Side chain edits in a minibinder against a Coprococcus thioesterase

The surface this binder covered on its target, a PaaI family thioesterase from Coprococcus, ran from the N-terminal helix across a strand to a helix further along the chain. It mixed hydrophobic patches with charged side chains. The binder was a 65-residue miniprotein that met it with two helices.

Target sequence: MLSKEMQEKLMGEIKRSDKFIELIGIKIIEADEGYCKAELKVDDCHLNPLGTVHGGCLYTLADTVAGFAAASCGFEGPTLSGNMYFLRPTMGVKKLTCESRVVKNGKRIRVVEATIYGDNGQEIARSLLEYMDMQREMVVK

Starting binder: SARLERRLDFAALIGARLFNQAKREASQAGELTPEVEAQFFREMFDRIQRSYARIEREHAEEEAQ

Folding the sequences together gives this model.
């Protein structure tokens, strides 16, 4: 049974909305400390006119999933920096899977690696992202 | 401990997001009713309780080492 305090936190989290994650259609599959896995069903809105997934869509997927991994370790704050290497074309890909894992536990900066896979497990893109913890420390006092 | 509290908070966050995902999908399909929403809420609550039990057990095992 959840405590009263945890029930209040849960209601607060239910009221939060990330409309961009919802718009893109990112679906969380699994998460644990320092780790997050999500999927994205590729739809026409994700594609450029050539029929490949927009690079910005791939970046949004990676940044979202890596952000959850950072948050699981107590980091709450914006992306400080991120990169992405586009390793394989996305023509015909119907589902993207992204896995992220924290690889550096800095005092104020969390480094997270995210990898995006296609339908057959092929590596589509790889990203390294940094997050700054600015709001958790202010809330905890 | 701060790490324990953080893990519990994160489990609640994930449960809430899965609940909102289920609710949104049902709404878009024209299938969201108060009864369906109540079912999703119970599933979320059960998921969070299971995660809490696991996290608390792991914490206790770490303290014992």
């Amino acid at each position: 049974m959840l405590s009263k305090e945890m029930q209040e936190k849960l209601m607060g989290e239910i009221k939060r909305s990330d409309k961009f994650i919802e718009l893109i259609g990112i679906k969380i599959i699994e998460a644990d400390e320092g780790y997050c896995k999500a999927e994205l069903k590729v739809d026409d809105c994700h594609l450029n006119p050539l029929g490949t997934v927009h690079g910005g869509c791939l970046y949004t997927l990676a940044d979202t999933v890596a952000g959850f991994a950072a948050a699981s370790c107590g980091f709450e704050g914006p992306t400080l920096s991120g990169n992405m290497y586009f390793l394989r074309p996305t023509m015909g890909v119907k589902k993207l899977t992204c896995e992220s894992r924290v690889v550096k536990n800095g005092k104020r900066i969390r480094v997270v690696e995210a990898t995006i896979y296609g339908d057959n497990g092929q590596e589509i893109a790889r990203s390294l992202l940094e997050y700054m913890d600015m709001q958790r420390e202010m809330v905890v006092k | 401990s701060a790490r324990l509290e953080r893990r519990l908070d994160f489990a609640a966050l994930i449960g809430a997001r899965l609940f909102n995902q289920a609710k949104r999908e049902a709404s878009q399909a024209g299938e969201l009713t108060p009864e369906v929403e109540a079912q999703f809420f119970r599933e979320m609550f059960d998921r969070i309780q299971r995660s809490y039990a696991r996290i608390e057990r792991e914490h206790a095992e770490e303290e014992a080492q």

Nothing here was measured at the bench: the structures and all effects on binding were computed. Each mutant was built on and compared with the best design so far, called the baseline.

The first mutant was L18Q, and predicted affinity rose sharply. The leucine, on the binder's first helix, had only grazed the target's I28, whereas glutamine hydrogen bonded to the backbone of that strand residue. An amide can satisfy an exposed backbone group as leucine cannot, which probably explains the gain. L18Q entered the baseline.

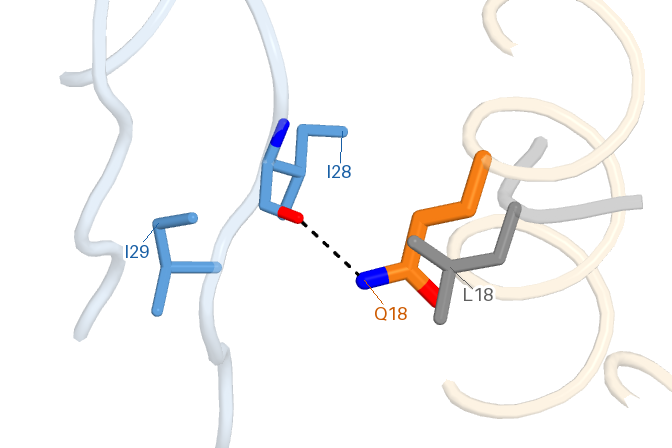
L18Q beside target I28 and I29, with the old side chain in gray, the new one in orange and target residues in blue. The close-ups each come from a single predicted structure, whose polar contacts are dashed; only those that persist from model to model count as bonds in the text.

L13H+N20S ranked worse and was dropped. On the first helix, histidine still lay against the target's E13 and added a hydrogen bond to it. Serine kept asparagine's bond to the backbone of target I14 but no longer packed against that residue. Nearby, the binder's R17 lost its bonds to the target backbone. These losses may have outweighed the new bond, though neither edit can be blamed alone.

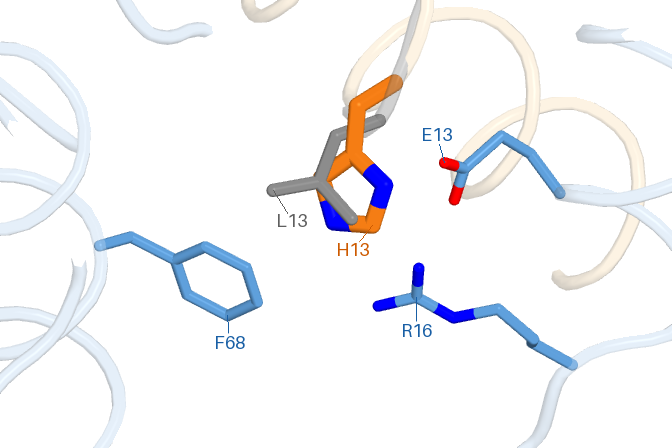
L13H with target E13, R16 and F68.

With F10N+N20D, predicted affinity fell steeply. The binder's F10 had nestled among target A31, D32, F68, A71 and S72, and its N20 had bonded to the backbone of target I14. The mutant could not be placed reliably, so its contacts are unknown. Losing a large nonpolar ring could be responsible, as could trading an amide for a carboxylate that cannot donate a hydrogen bond.

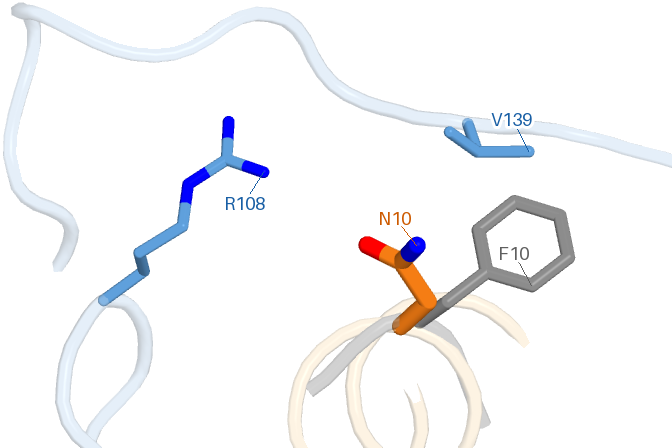
F10N, with the old binder laid onto the new pose, and target R108 and V139.

L13H+I48Y was predicted to destabilize the complex severely. The binder's I48, on the second helix, had rested against target L10, and the mutant had no dependable pose. Since L13H had allowed one earlier, tyrosine may have been too bulky here, but it was never tried alone.

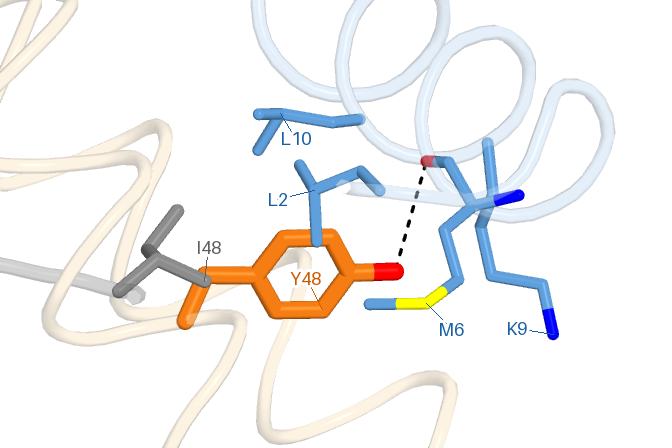
I48Y among target L2, M6, K9 and L10.

L13G ranked far worse. Leucine had leaned on the target's E13, and where the glycine version would sit was uncertain. Glycine offers no side chain for packing and tends to loosen helices, and either effect could have mattered. The baseline still carried only L18Q.

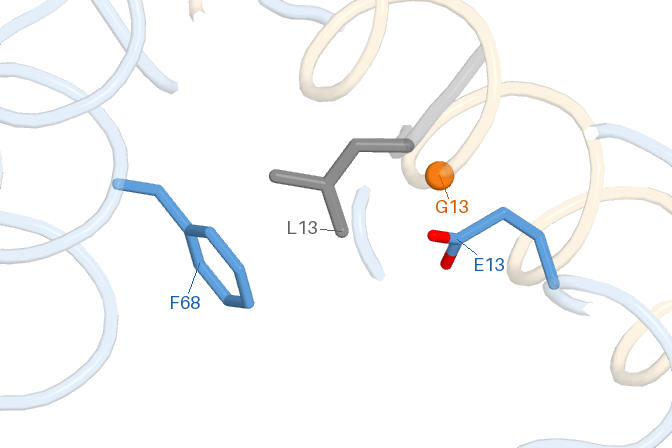
L13G next to target E13 and F68.

A12L increased predicted affinity. Alanine, on the first helix, had scarcely reached target L10, while leucine lay against M6 and K9 on the target's N-terminal helix. A salt bridge also appeared between binder E5 and target K9. The longer side chain plausibly filled spare room beside the methionine and the hydrocarbon stem of the lysine. This edit was carried forward.

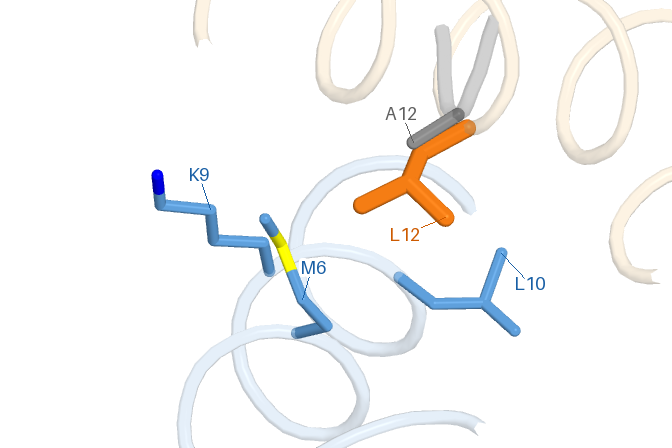
A12L facing target M6, K9 and L10.

L13R left predicted affinity about level. Arginine kept leucine's packing against target E13 and formed salt bridges with E13 and E76, but gave up contact with target F68. The charge pairing may simply have offset the lost nonpolar contact, and the baseline kept leucine.

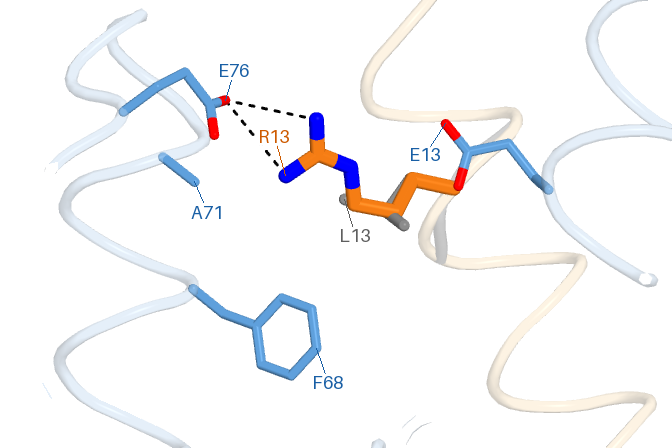
L13R with target E13, F68, A71 and E76.

R54K also ranked about the same and was not adopted. From the second helix, lysine made the salt bridge to target D32 that arginine had made, suggesting that either positive side chain would serve.

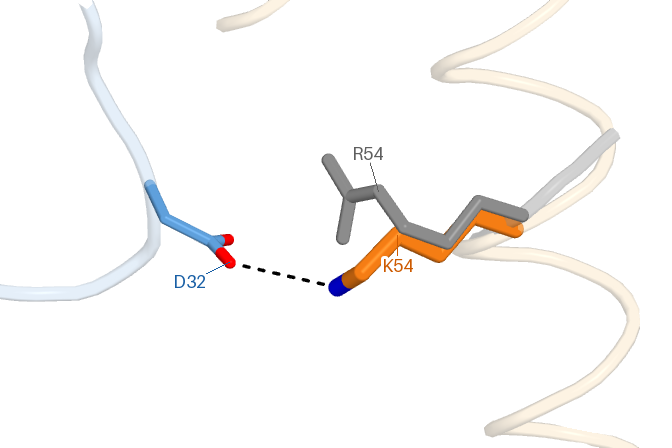
R54K opposite target D32.

With Q18R, predicted affinity hardly moved. Arginine preserved the hydrogen bond to the backbone of target I28 and also reached that of I29. Bonding to this strand seemed to be what counted, with no evident reward for extending it. Glutamine stayed.

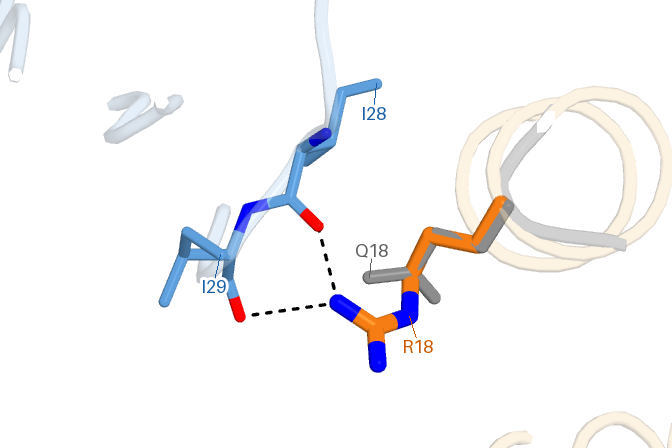
Q18R alongside target I28 and I29.

R3L+F10Y brought a large decrease in predicted affinity. Near the start of the first helix, leucine replaced a salt bridge to target E33 with packing against target G74. Tyrosine bonded to the backbone of target F68 but lost phenylalanine's contacts with A31 and D32. The binder's R7 also lost its salt bridge to target D32. The hold on this acidic stretch apparently suffered, though the share of each edit is unknown.

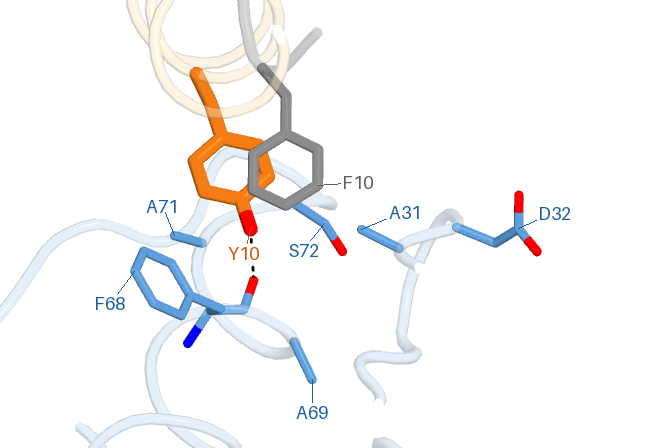
F10Y amid target A31, D32, F68, A71 and S72.

N20S+R54E ranked much worse. Serine only brushed target I14 and E22, without asparagine's backbone bond, and glutamate found no lasting partner where arginine had paired with target D32. Repulsion between the two acids is a reasonable suspect, but the loss at binder position 20 may have contributed too.

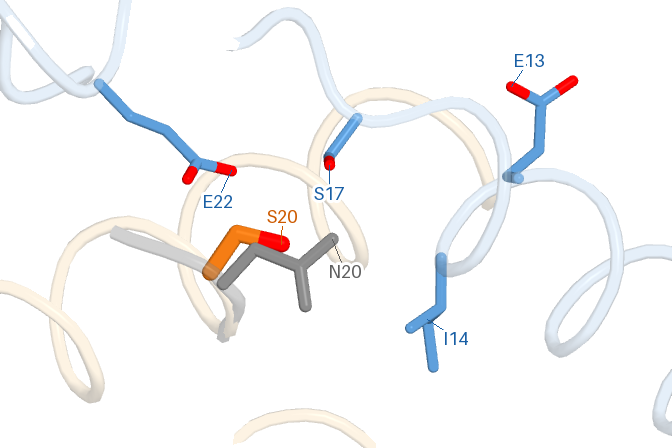
N20S near target E13, I14, S17 and E22.

F19M made no real difference to predicted affinity. Methionine covered target I14 from the first helix as phenylalanine had, so this contact seemed not to need an aromatic ring. The baseline was unchanged.

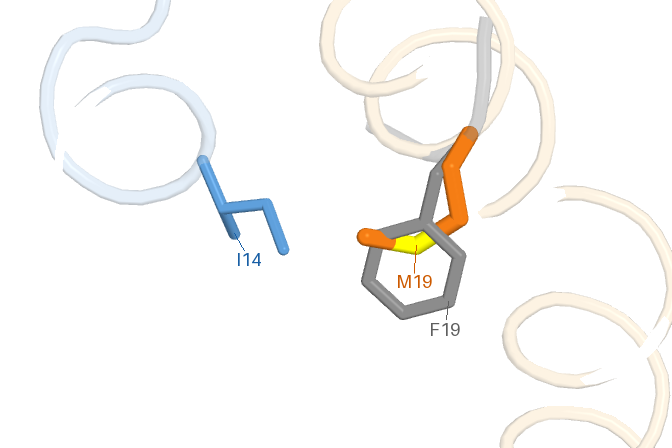
F19M against target I14.

For L12W, predicted affinity fell a long way. Tryptophan retained the contacts with target M6 and K9 and reached L10. However, the binder's I48 came away from target L2 and L10, and its E5 lost the salt bridge to target K9. The large ring probably crowded its neighbors, in a space that suited leucine better than either alanine or tryptophan.

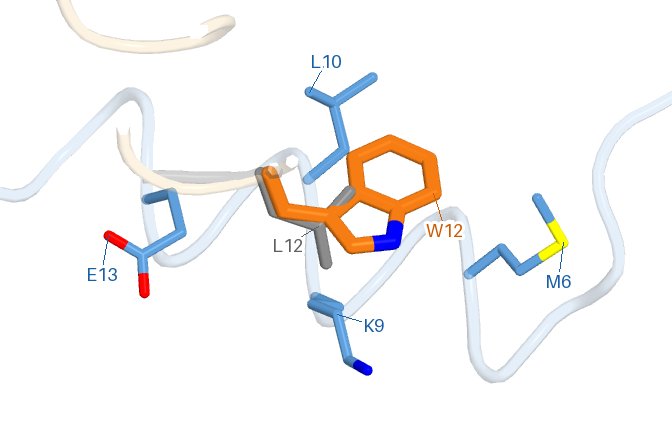
L12W with target M6, K9, L10 and E13.

D9W+N20Y was predicted to destabilize the complex greatly. On the first helix, tryptophan exchanged aspartate's salt bridge to target K9 for a hydrogen bond to E13 and packing against E76. Tyrosine settled against target S17 and E22, without the backbone bond to I14. The new aromatic contacts apparently did not repay the lost polar ones, but the edits were not separated.

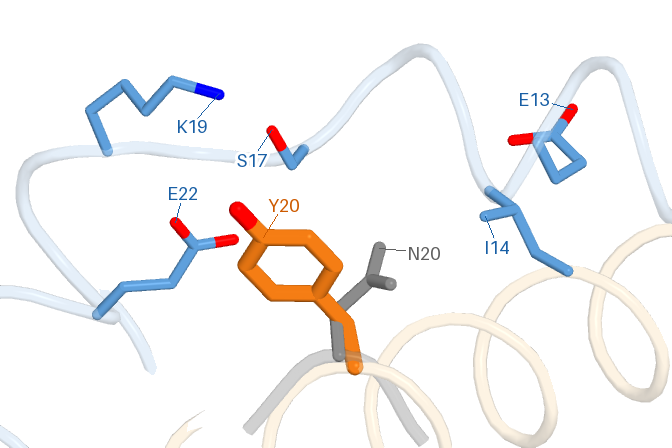
N20Y beside target E13, I14, S17, K19 and E22.

F45L+Y52V ranked better and became the baseline. On the second helix, F45 had touched target L2, and Y52 had touched L2 and M6. Their smaller replacements only skimmed the target's N-terminal helix. The contacts do not explain this gain, and the credit belongs to the pair.

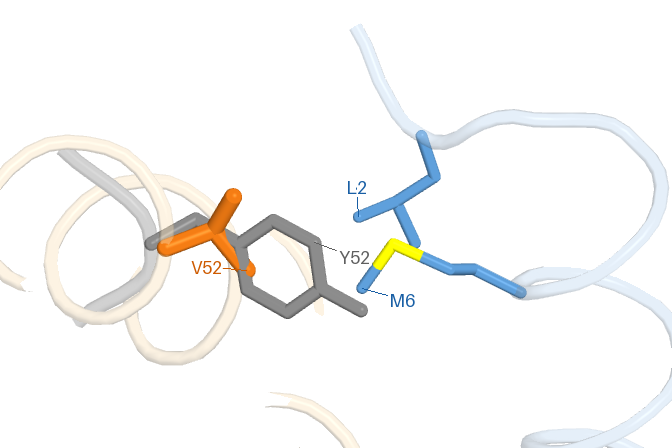
Y52V facing target L2 and M6.

After D9N, predicted affinity stayed about where it was. The salt bridge to target K9 became a hydrogen bond, suggesting that a neutral polar partner was enough for that lysine. Aspartate was retained.

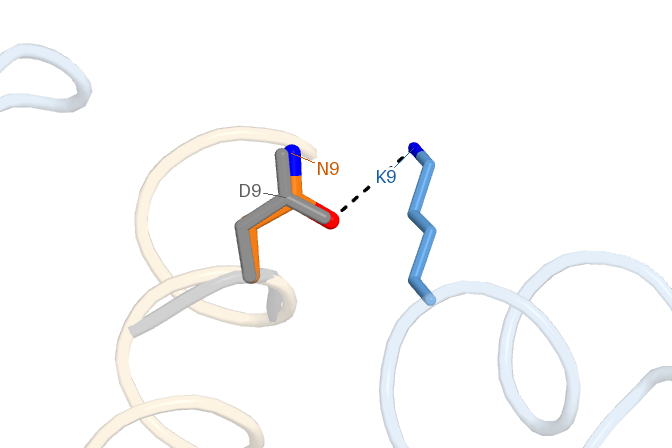
D9N next to target K9.

The best design overall carried A12L+L18Q+F45L+Y52V. It ranked far better than the start, and its interface was predicted with confidence.

Final binder: SARLERRLDFALLIGARQFNQAKREASQAGELTPEVEAQFFREMLDRIQRSVARIEREHAEEEAQ

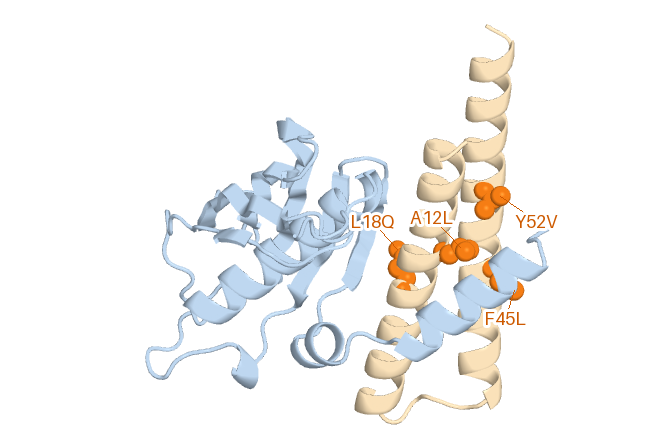
The final complex, with the target in pale blue, the binder in pale orange and side chains that differ from the start as orange spheres.

Against this target, the predictions favored a first helix that combined fitted nonpolar side chains with hydrogen bonds to the target backbone. The clearest preferences were glutamine or arginine at binder position 18, bonding to the strand at target I28, and a medium-sized leucine at position 12, against target M6 and K9. Position 13 accepted leucine or arginine, position 19 phenylalanine or methionine, and position 9 aspartate or asparagine. Binder F10, in the patch around target F68, and N20, bonded to target I14, looked worth keeping, although they were only changed alongside other edits.

Around that core, the favored designs kept positive side chains at binder positions 3, 7 and 54, facing target D32 and E33. On the second helix they retained I48 and did better with leucine and valine together at 45 and 52. The predictions argued directly against glycine at 13 and tryptophan at 12 and, on the weaker evidence of paired edits, against an acid at 54 or bulky aromatics at 9, 20 and 48.